Q: A phenylalanine exposed in a loop stands out on this target, the dynein light chain roadblock from Diacronema lutheri, a small subunit of the dynein motor. What binder faces it?

A: A nanobody of 125 residues. Everything said here about structures and about how designs fare comes from computation; nothing has been measured at the bench.

Q: Here are the two starting sequences, numbered sequentially along each chain.

Target: MSTEIEETVKRLTSFKGVKGLFVINQDGIPIRYTFEPELVTHYAALVHQLVNQTRAIVRELDSTDDLVTLRVRSKNHELIIAPEKEYCMCVVHIPDVTHD

Starting nanobody: QVQLQESGGGLVQPGGSLRLSCAASGFTINDYIMGWFRQAPGKEREFVAASVVIFGLTNYADSVKGRFTISTDNAKNTVYLQMNSLNSGDTAVYYCAAESWLNPKSPGLYEYDYWGQGTQVTVSS

In silico complex, binder last:
């Protein structure tokens, strides 16, 4: 279990700006993560709610459409969310900042 | 059946540009890390660039940073490598590769699950 997962996490977290990641199941429970359990549980609950509502909005606007990705950019970081059929992958990313 | 087919290689002068394409079939590139590798004659295959497609995350080898850009077209299920400011050190066969980031079949960082047949890039004056 941990060896293959550790290699996957290493690959993904080696990308520029990635601060961490987590995977949640269909019930919003984190099943893989790089954050402390308290923090990931909080993120997972919020992301689960957001994804469910956003998916419903996309389907209501066009019933033949599906949510593919969701990107939430705030002042200090962004969440990049990829909902899949059985789970949802979430990356916490620090975008590049240019000083003037 | 999973297939990766590279195209766009050729002969180019130093300082020139080429754009490689990798058309994928049998899977959607959004579920994969898509990578470019290259192998010069008599040398080991080396990493060039990779993208975690659904997240838009990219990595580059130090030797190509600022000169090469990996990109994707999800509608065509195709990955590109834009190569600018080419020099003789870039001469190699370039391979497209794919790996499931959630369930990788191979344990090594650069041991991807599926590979294309390669396209030759030659930089000569």
């Amino acid at each position: 279990m941990s060896t293959e997962i550790e290699e996957t996490v290493k690959r993904l977290t080696s990308f520029k700006g990635v601060k961490g990641l987590f995977v949640i199941n269909q019930d919003g429970i984190p099943i893989r993560y790089t954050f402390e359990p308290e923090l990931v549980t909080h993120y997972a609950a919020l992301v689960h709610q957001l994804v469910n509502q956003t998916r419903a909005i996309v389907r209501e606007l066009d019933s033949t459409d599906d949510l593919v990705t969701l990107r939430v950019r705030s002042k200090n970081h962004e969440l990049i969310i990829a909902p899949e059929k059985e789970y949802c992958m979430c990356v916490v990313h620090i975008p590049d900042v240019t000083h003037d | 059946q999973v297939q990766l087919q590279e195209s766009g290689g050729g002969l180019v002068q130093p300082g020139g540009s080429l754009r490689l394409s990798c058309a994928a079939s049998g899977f959607t590139i959004n579920d994969y890390i898509m990578g470019w590798f290259r192998q010069a004659p008599g040398k080991e295959r080396e990493f060039v660039a990779a993208s975690v497609v659904i997240f838009g995350l990219t990595n580059y080898a130090d030797s190509v940073k600022g000169r090469f850009t990996i990109s994707t077209d999800n509608a065509k299920n195709t990955v590109y490598l834009q190569m600018n400011s080419l020099n003789s050190g870039d001469t190699a066969v370039y391979y497209c590769a794919a790996e499931s980031w959630l369930n990788p079949k191979s344990p090594g960082l650069y041991e991807y699950d599926y590979w294309g047949q390669g396209t030759q890039v030659t930089v000569s004056s």

A: The exposed residue is the target's Phe15. In the starting model, the nanobody's CDR2 lays Ala50, Val52, Leu57 and Asn59 against it, while Ile54 and Phe55 reach the neighboring strands. CDR3 supplies Glu99, which forms a salt bridge with the target's Arg11, and Trp101, which lies near Thr8, Leu12 and Met89. Ile33, in CDR1, also rests on Arg11.

Q: The first candidate is L57Y + N59S + Y110Q, two replacements in CDR2 and one in CDR3. How does it fare?

A: It is predicted to bind more weakly, so the starting design remains the best design so far. Leu57 had covered the target's Phe15, Val18 and His93. Asn59 had touched Phe15 and hydrogen-bonded to the backbone of Ser14, while Tyr110 only grazed Arg11. The new model is too uncertain to show what replaces these contacts, and the three changes can't be separated.

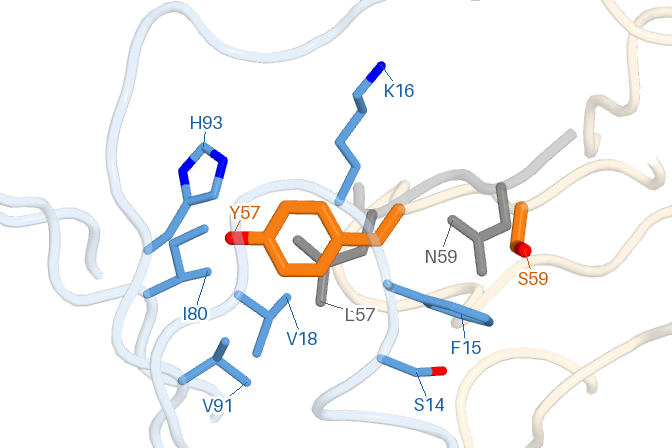
Close-up of L57Y and N59S near the target's Ser14, Phe15, Val18 and His93, with the old side chains in gray, the new ones in orange and the target's residues in blue. The close-ups each come from a single predicted structure, whose polar contacts are dashed; a bond that most other predictions lack is treated as absent in the text.

Q: What about W101Y, which swaps one aromatic residue in CDR3 for a smaller one?

A: This candidate is predicted to bind more tightly, and it becomes the best design so far. Trp101 had lain against the target's Leu12 and Met89, with its backbone hydrogen-bonded to Thr8. Tyr101 keeps the backbone bond but shows no steady side-chain packing. The listed contacts therefore don't explain the gain.

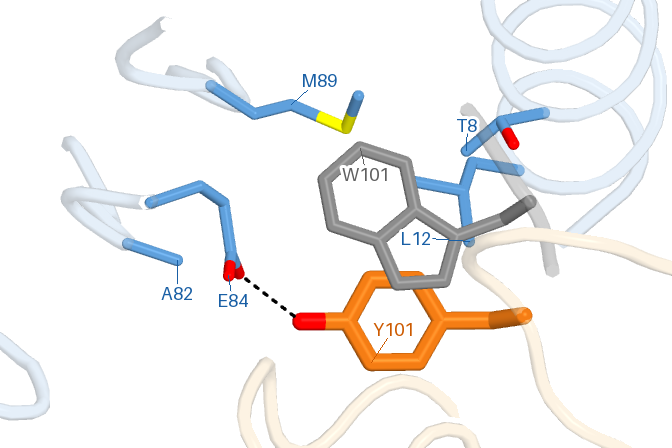
Close-up of W101Y beside the target's Thr8, Leu12, Glu84 and Met89.

Q: Next is G56E, in CDR2. Gly56 lies close to the target's Arg71. Does a negative charge help there?

A: The prediction is about level, so G56E isn't carried forward. Glu56 does form a salt bridge with Arg71, where glycine made only slight contact, and the binder's Leu102 gains packing on Tyr87. Perhaps the charge pair costs about as much in lost water contacts as it returns.

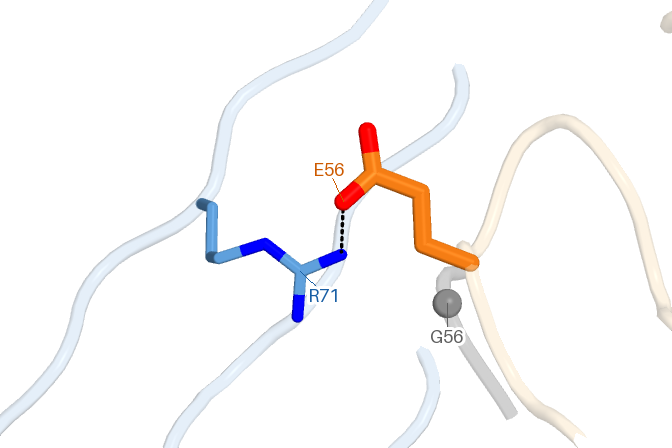
Close-up of G56E facing the target's Arg71.

Q: Then L57G, which removes the whole side chain at a CDR2 position facing Phe15.

A: It is predicted to bind much more weakly, and Leu57 stays. In the best design so far, that leucine covers the target's Phe15, Val18, Val91 and His93. Glycine has no side chain to cover them, which probably accounts for much of the loss, though the new pose is uncertain.

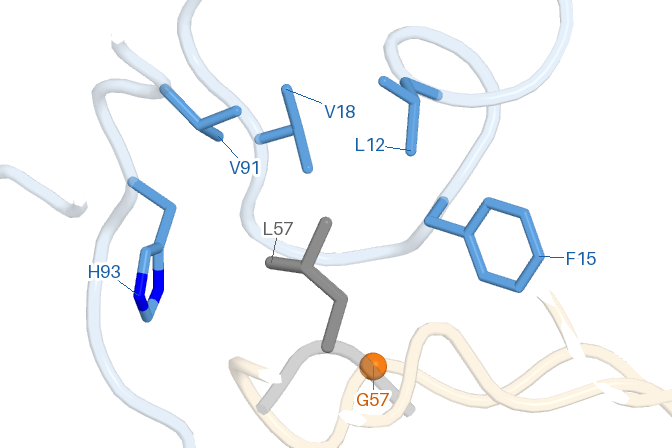
Close-up of L57G near the target's Phe15, Val18, Val91 and His93.

Q: V52I is a gentler change, adding a single carbon in CDR2.

A: Even so, the predicted binding is much weaker, and Val52 is kept. Valine sits against the target's Leu12 and Phe15. Isoleucine is just as greasy, so lack of room for the extra carbon is a plausible reason, but the model of the variant isn't clear enough to confirm it.

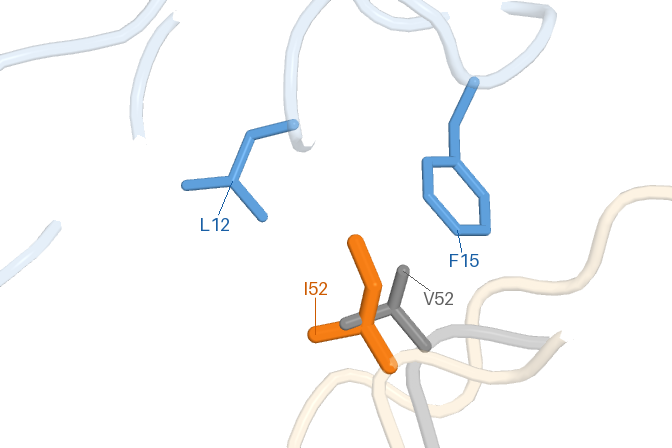
Close-up of V52I against the target's Leu12 and Phe15.

Q: Now I54P, also in CDR2, where isoleucine rests on the target's Thr69 and Ala82.

A: This candidate is expected to bind far more weakly, so it is set aside. Proline is smaller than isoleucine and restricts the backbone, so it may disturb the loop as well as the packing. No trustworthy pose shows which matters more.

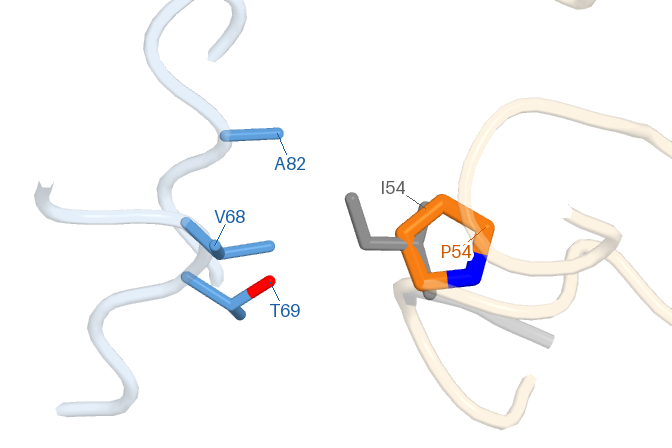
Close-up of I54P near the target's Val68, Thr69 and Ala82.

Q: G56P puts proline at the glycine beside Arg71. Is that position as forgiving as it was with glutamate?

A: No. The prediction is much weaker binding, and Gly56 stays in the best design so far. Glycine made only slight contact with the target's Arg71, so little direct contact was at stake. A likelier cause is the rigid proline ring in a loop that had glycine's freedom.

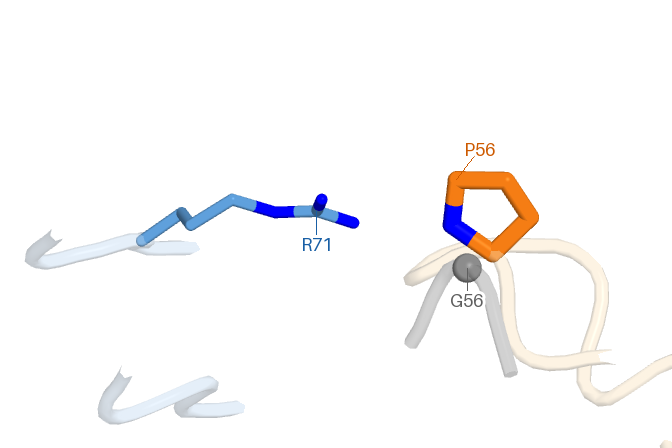
Close-up of G56P near the target's Arg71.

Q: The following candidate joins I54Y + T58G in CDR2 with G108D in CDR3.

A: Together they are predicted to bind more weakly, and none is adopted. Tyr54 still packs on the target's Ala82 and gains a hydrogen bond to the backbone of Val68, but it loses Thr69. Gly58 grazes Phe15 and Lys16 much as Thr58 did. Asp108 has no steady contact where Gly108 brushed Arg11, and Leu102 gives up its packing on Glu84. The new hydrogen bond doesn't rescue the set, and no single change can be blamed.

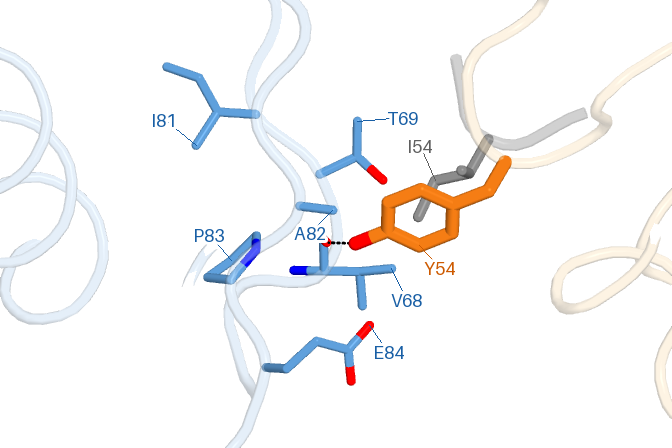
Close-up of I54Y near the target's Val68, Thr69 and Ala82.

Q: I33Q + V52L + Y101V changes all three CDRs at once.

A: It is predicted to bind much more weakly, leaving the best design so far unchanged. Ile33 had packed on the target's Arg11, Val52 on Leu12 and Phe15, and Tyr101 had held Thr8 through its backbone. The new pose is unreliable. Glutamine is more polar than isoleucine, which may hurt at a packed position, but the shares of the three changes are unknown.

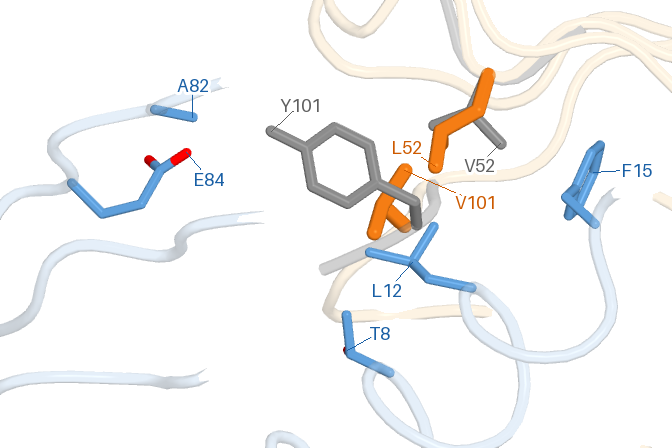
Close-up of Y101V and V52L, with the variant laid onto the earlier design's pose, near the target's Thr8, Leu12, Phe15 and Glu84.

Q: L109P changes a CDR3 residue that has no steady contact with the target in the best design so far.

A: The prediction is tighter binding, and Pro109 is carried forward. Proline doesn't touch the target steadily either, though the binder's Leu102 now packs on Tyr87. Proline may help by stiffening the loop, but the contacts alone don't settle it.

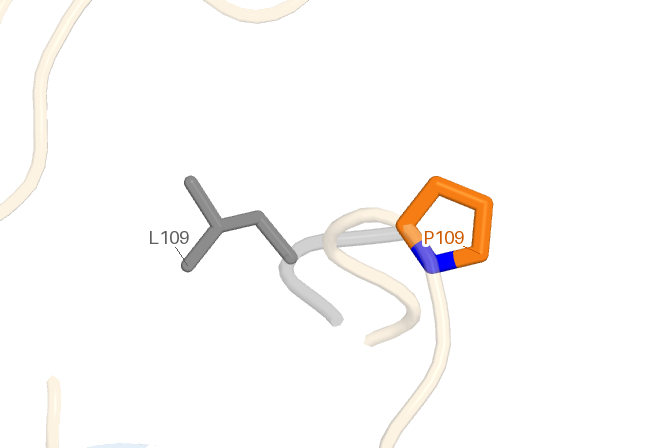
Close-up of L109P, with the old binder laid onto the new pose; no target residue is close enough to be drawn.

Q: S100D + S106G + Y110W makes three replacements in CDR3. None of the old residues holds a steady contact.

A: This candidate is predicted to bind more tightly, and all three changes join the best design so far. Trp110 now packs on the target's Arg11, while Asp100 and Gly106 remain without steady contacts. Elsewhere, Leu57 gains Val91, Tyr101 packs on Thr8, and Pro104 reaches Glu4. In exchange, Tyr101 loses a hydrogen bond to Glu84, and Leu102 loses a backbone bond to Thr8. Tryptophan's broad aromatic face could suit the arginine, but the credit can't be divided.

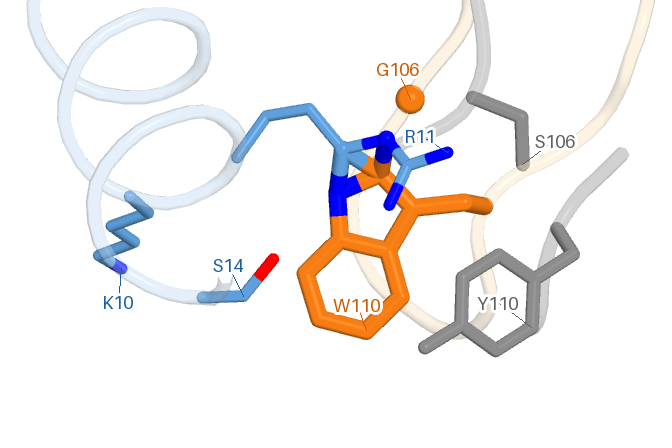
Close-up of Y110W and S106G near the target's Lys10, Arg11 and Ser14.

Q: What does S51R + F55A + L102W do?

A: It is predicted to bind more weakly, so it isn't kept. Phe55, in CDR2, had packed on the target's Leu12, Ile80, Ala82, Met89 and Val91. Ala55 loses all of that and keeps only the backbone hydrogen bond to Arg71. Arg51 merely skims Phe15, as Ser51 did, and Trp102 packs on Thr8 and Glu84. Losing the large aromatic side chain probably hurts, although the changes were made together.

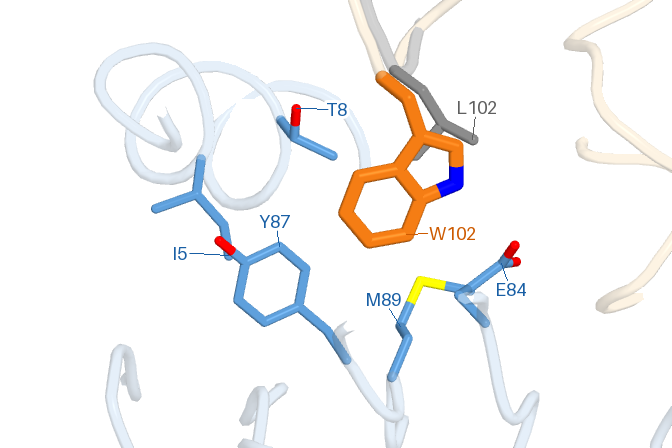
Close-up of L102W near the target's Thr8, Glu84, Tyr87 and Met89.

Q: Y101W brings tryptophan back to position 101, now in a changed CDR3.

A: Binding is again predicted to be weaker with tryptophan, and Tyr101 stays. Trp101 keeps the backbone bond to the target's Thr8 and the packing on Thr8 and Leu12, and even adds Met89. More contact doesn't mean a better prediction here, and the contacts don't say why.

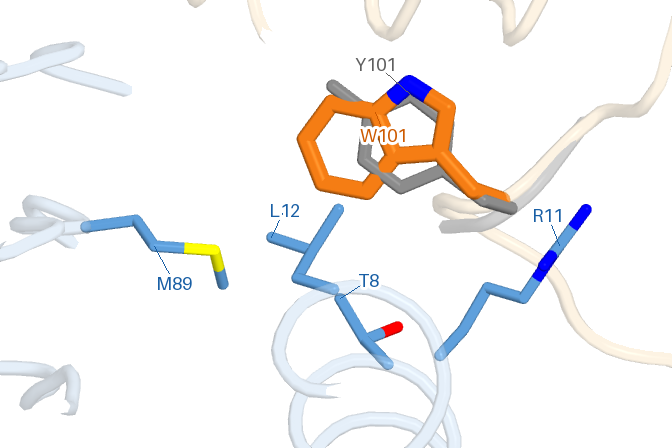
Close-up of Y101W near the target's Thr8, Arg11, Leu12 and Met89.

Q: E99K reverses the charge of the CDR3 residue paired with Arg11.

A: The predicted loss is large, and Glu99 is retained. Its salt bridge with the target's Arg11 gives way to two positive charges close together, which should repel. Ile33 also loses Phe15, Leu57 loses Val91, and Pro104 loses Glu7.

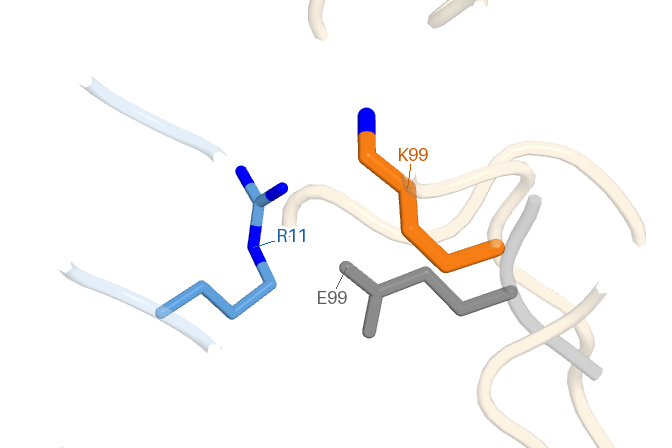
Close-up of E99K facing the target's Arg11.

Q: Y101Q keeps a polar side chain at 101 but gives up the aromatic ring.

A: It is predicted to bind more weakly, so tyrosine remains. Gln101 keeps the backbone bond to the target's Thr8 but loses the packing on Thr8 and Leu12, a likely cost of removing the ring. Pro104 shifts from Glu4 to Thr8 and Arg11, and Ile33 no longer packs on Phe15.

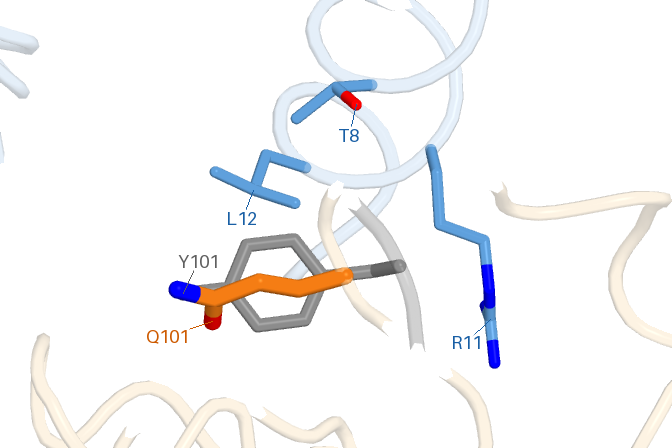
Close-up of Y101Q near the target's Thr8, Arg11 and Leu12.

Q: S51G + F55Y + E99R combines two CDR2 changes with another positive residue at 99.

A: It is predicted to bind far more weakly, and nothing is carried forward. Ser51 only skimmed the target's Phe15, but Phe55 filled a greasy patch and Glu99 paired with Arg11. Arginine at 99 would set like charges against each other, a probable contributor. The pose is too uncertain to apportion the loss.

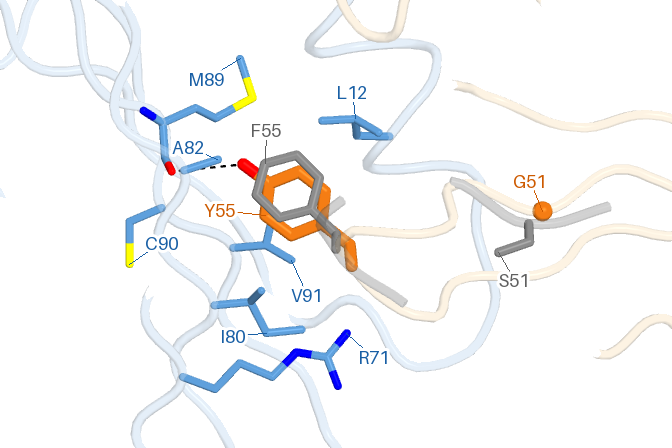
Close-up of F55Y and S51G near the target's Leu12, Arg71, Ile80, Met89 and Val91.

Q: I33L + F55M + N103H touches all three CDRs, with two greasy-for-greasy swaps.

A: The predicted binding is again much weaker, and the best design so far stands. Leu33 keeps the target's Phe15 but loses Arg11. Met55 keeps most of phenylalanine's packing and the backbone bond to Arg71, but loses Ala82. His103 gains Glu4. Other contacts shift both ways: Ile54 gains Val68, while Tyr112 loses its hydrogen bond to Arg11. No one change clearly explains so large a drop.

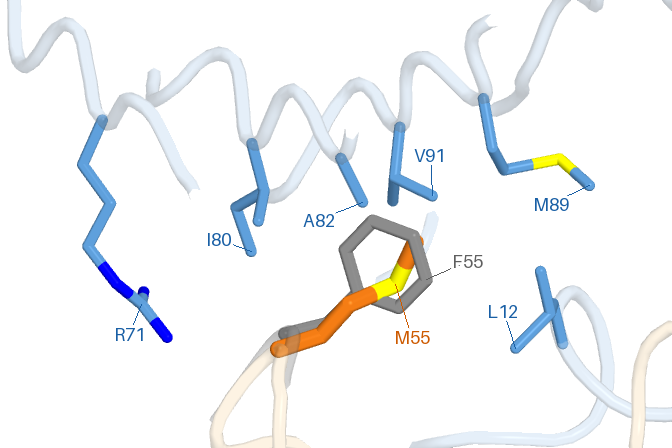
Close-up of F55M near the target's Leu12, Arg71, Ile80, Ala82, Met89 and Val91.

Q: And L57I + N59T + L102N?

A: This candidate, too, is predicted to bind much more weakly and is not adopted. Ile57 keeps the target's Phe15 and His93 but loses Val18 and Val91. Thr59 still packs on Phe15 without Asn59's hydrogen bond to the backbone of Lys16. Asn102 gains a hydrogen bond to Tyr87. Reduced greasy contact at 57 may contribute, but the changes came together.

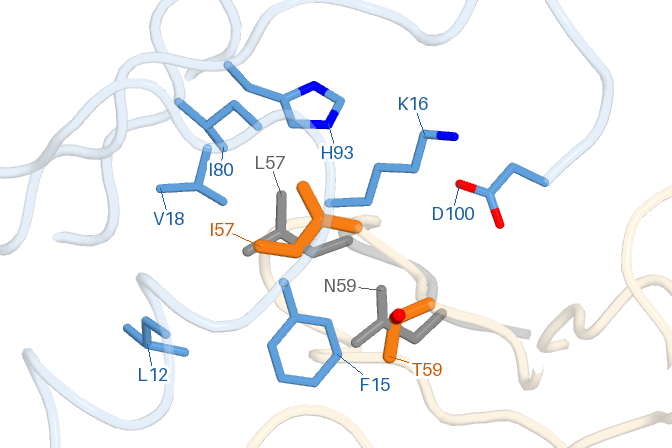
Close-up of L57I and N59T near the target's Phe15, Lys16, Val18 and His93.

Q: Which design ends up best?

A: The one carrying W101Y + L109P + S100D + S106G + Y110W. It is predicted to bind much more tightly than the start, with moderate confidence in its modelled interface.

Final nanobody: QVQLQESGGGLVQPGGSLRLSCAASGFTINDYIMGWFRQAPGKEREFVAASVVIFGLTNYADSVKGRFTISTDNAKNTVYLQMNSLNSGDTAVYYCAAEDYLNPKGPGPWEYDYWGQGTQVTVSS

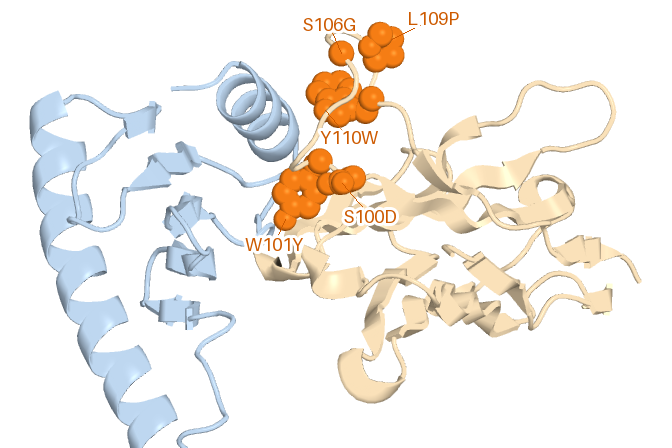
The whole final complex, with the target in pale blue, the binder in pale orange and the side chains that differ from the start as orange spheres.

Q: So what does this target want from a binder?

A: The predictions favor a closely fitted, greasy CDR2 over Phe15 and the strands beside it. Val52 and Leu57 have the clearest support: isoleucine at 52 and glycine at 57 each cost a great deal alone. Ile54 also looks important, since proline there is costly. Phe55 fills the largest greasy patch, and alanine, tyrosine and methionine all appear in weaker candidates, but always with other changes. The same doubt covers Ile33 and Asn59.

In CDR3, the predictions favor a negative residue at 99 to meet the target's Arg11; lysine alone is very costly. They favor tyrosine at 101 over tryptophan or glutamine. Pro109 helps without steady contact, while Trp110 is promising but untested apart from its partners. At 56, glutamate is tolerated but proline is not. The things to avoid are positive charge facing Arg11, proline at 54 or 56, and the assumption that a bigger side chain or an extra contact must improve the fit.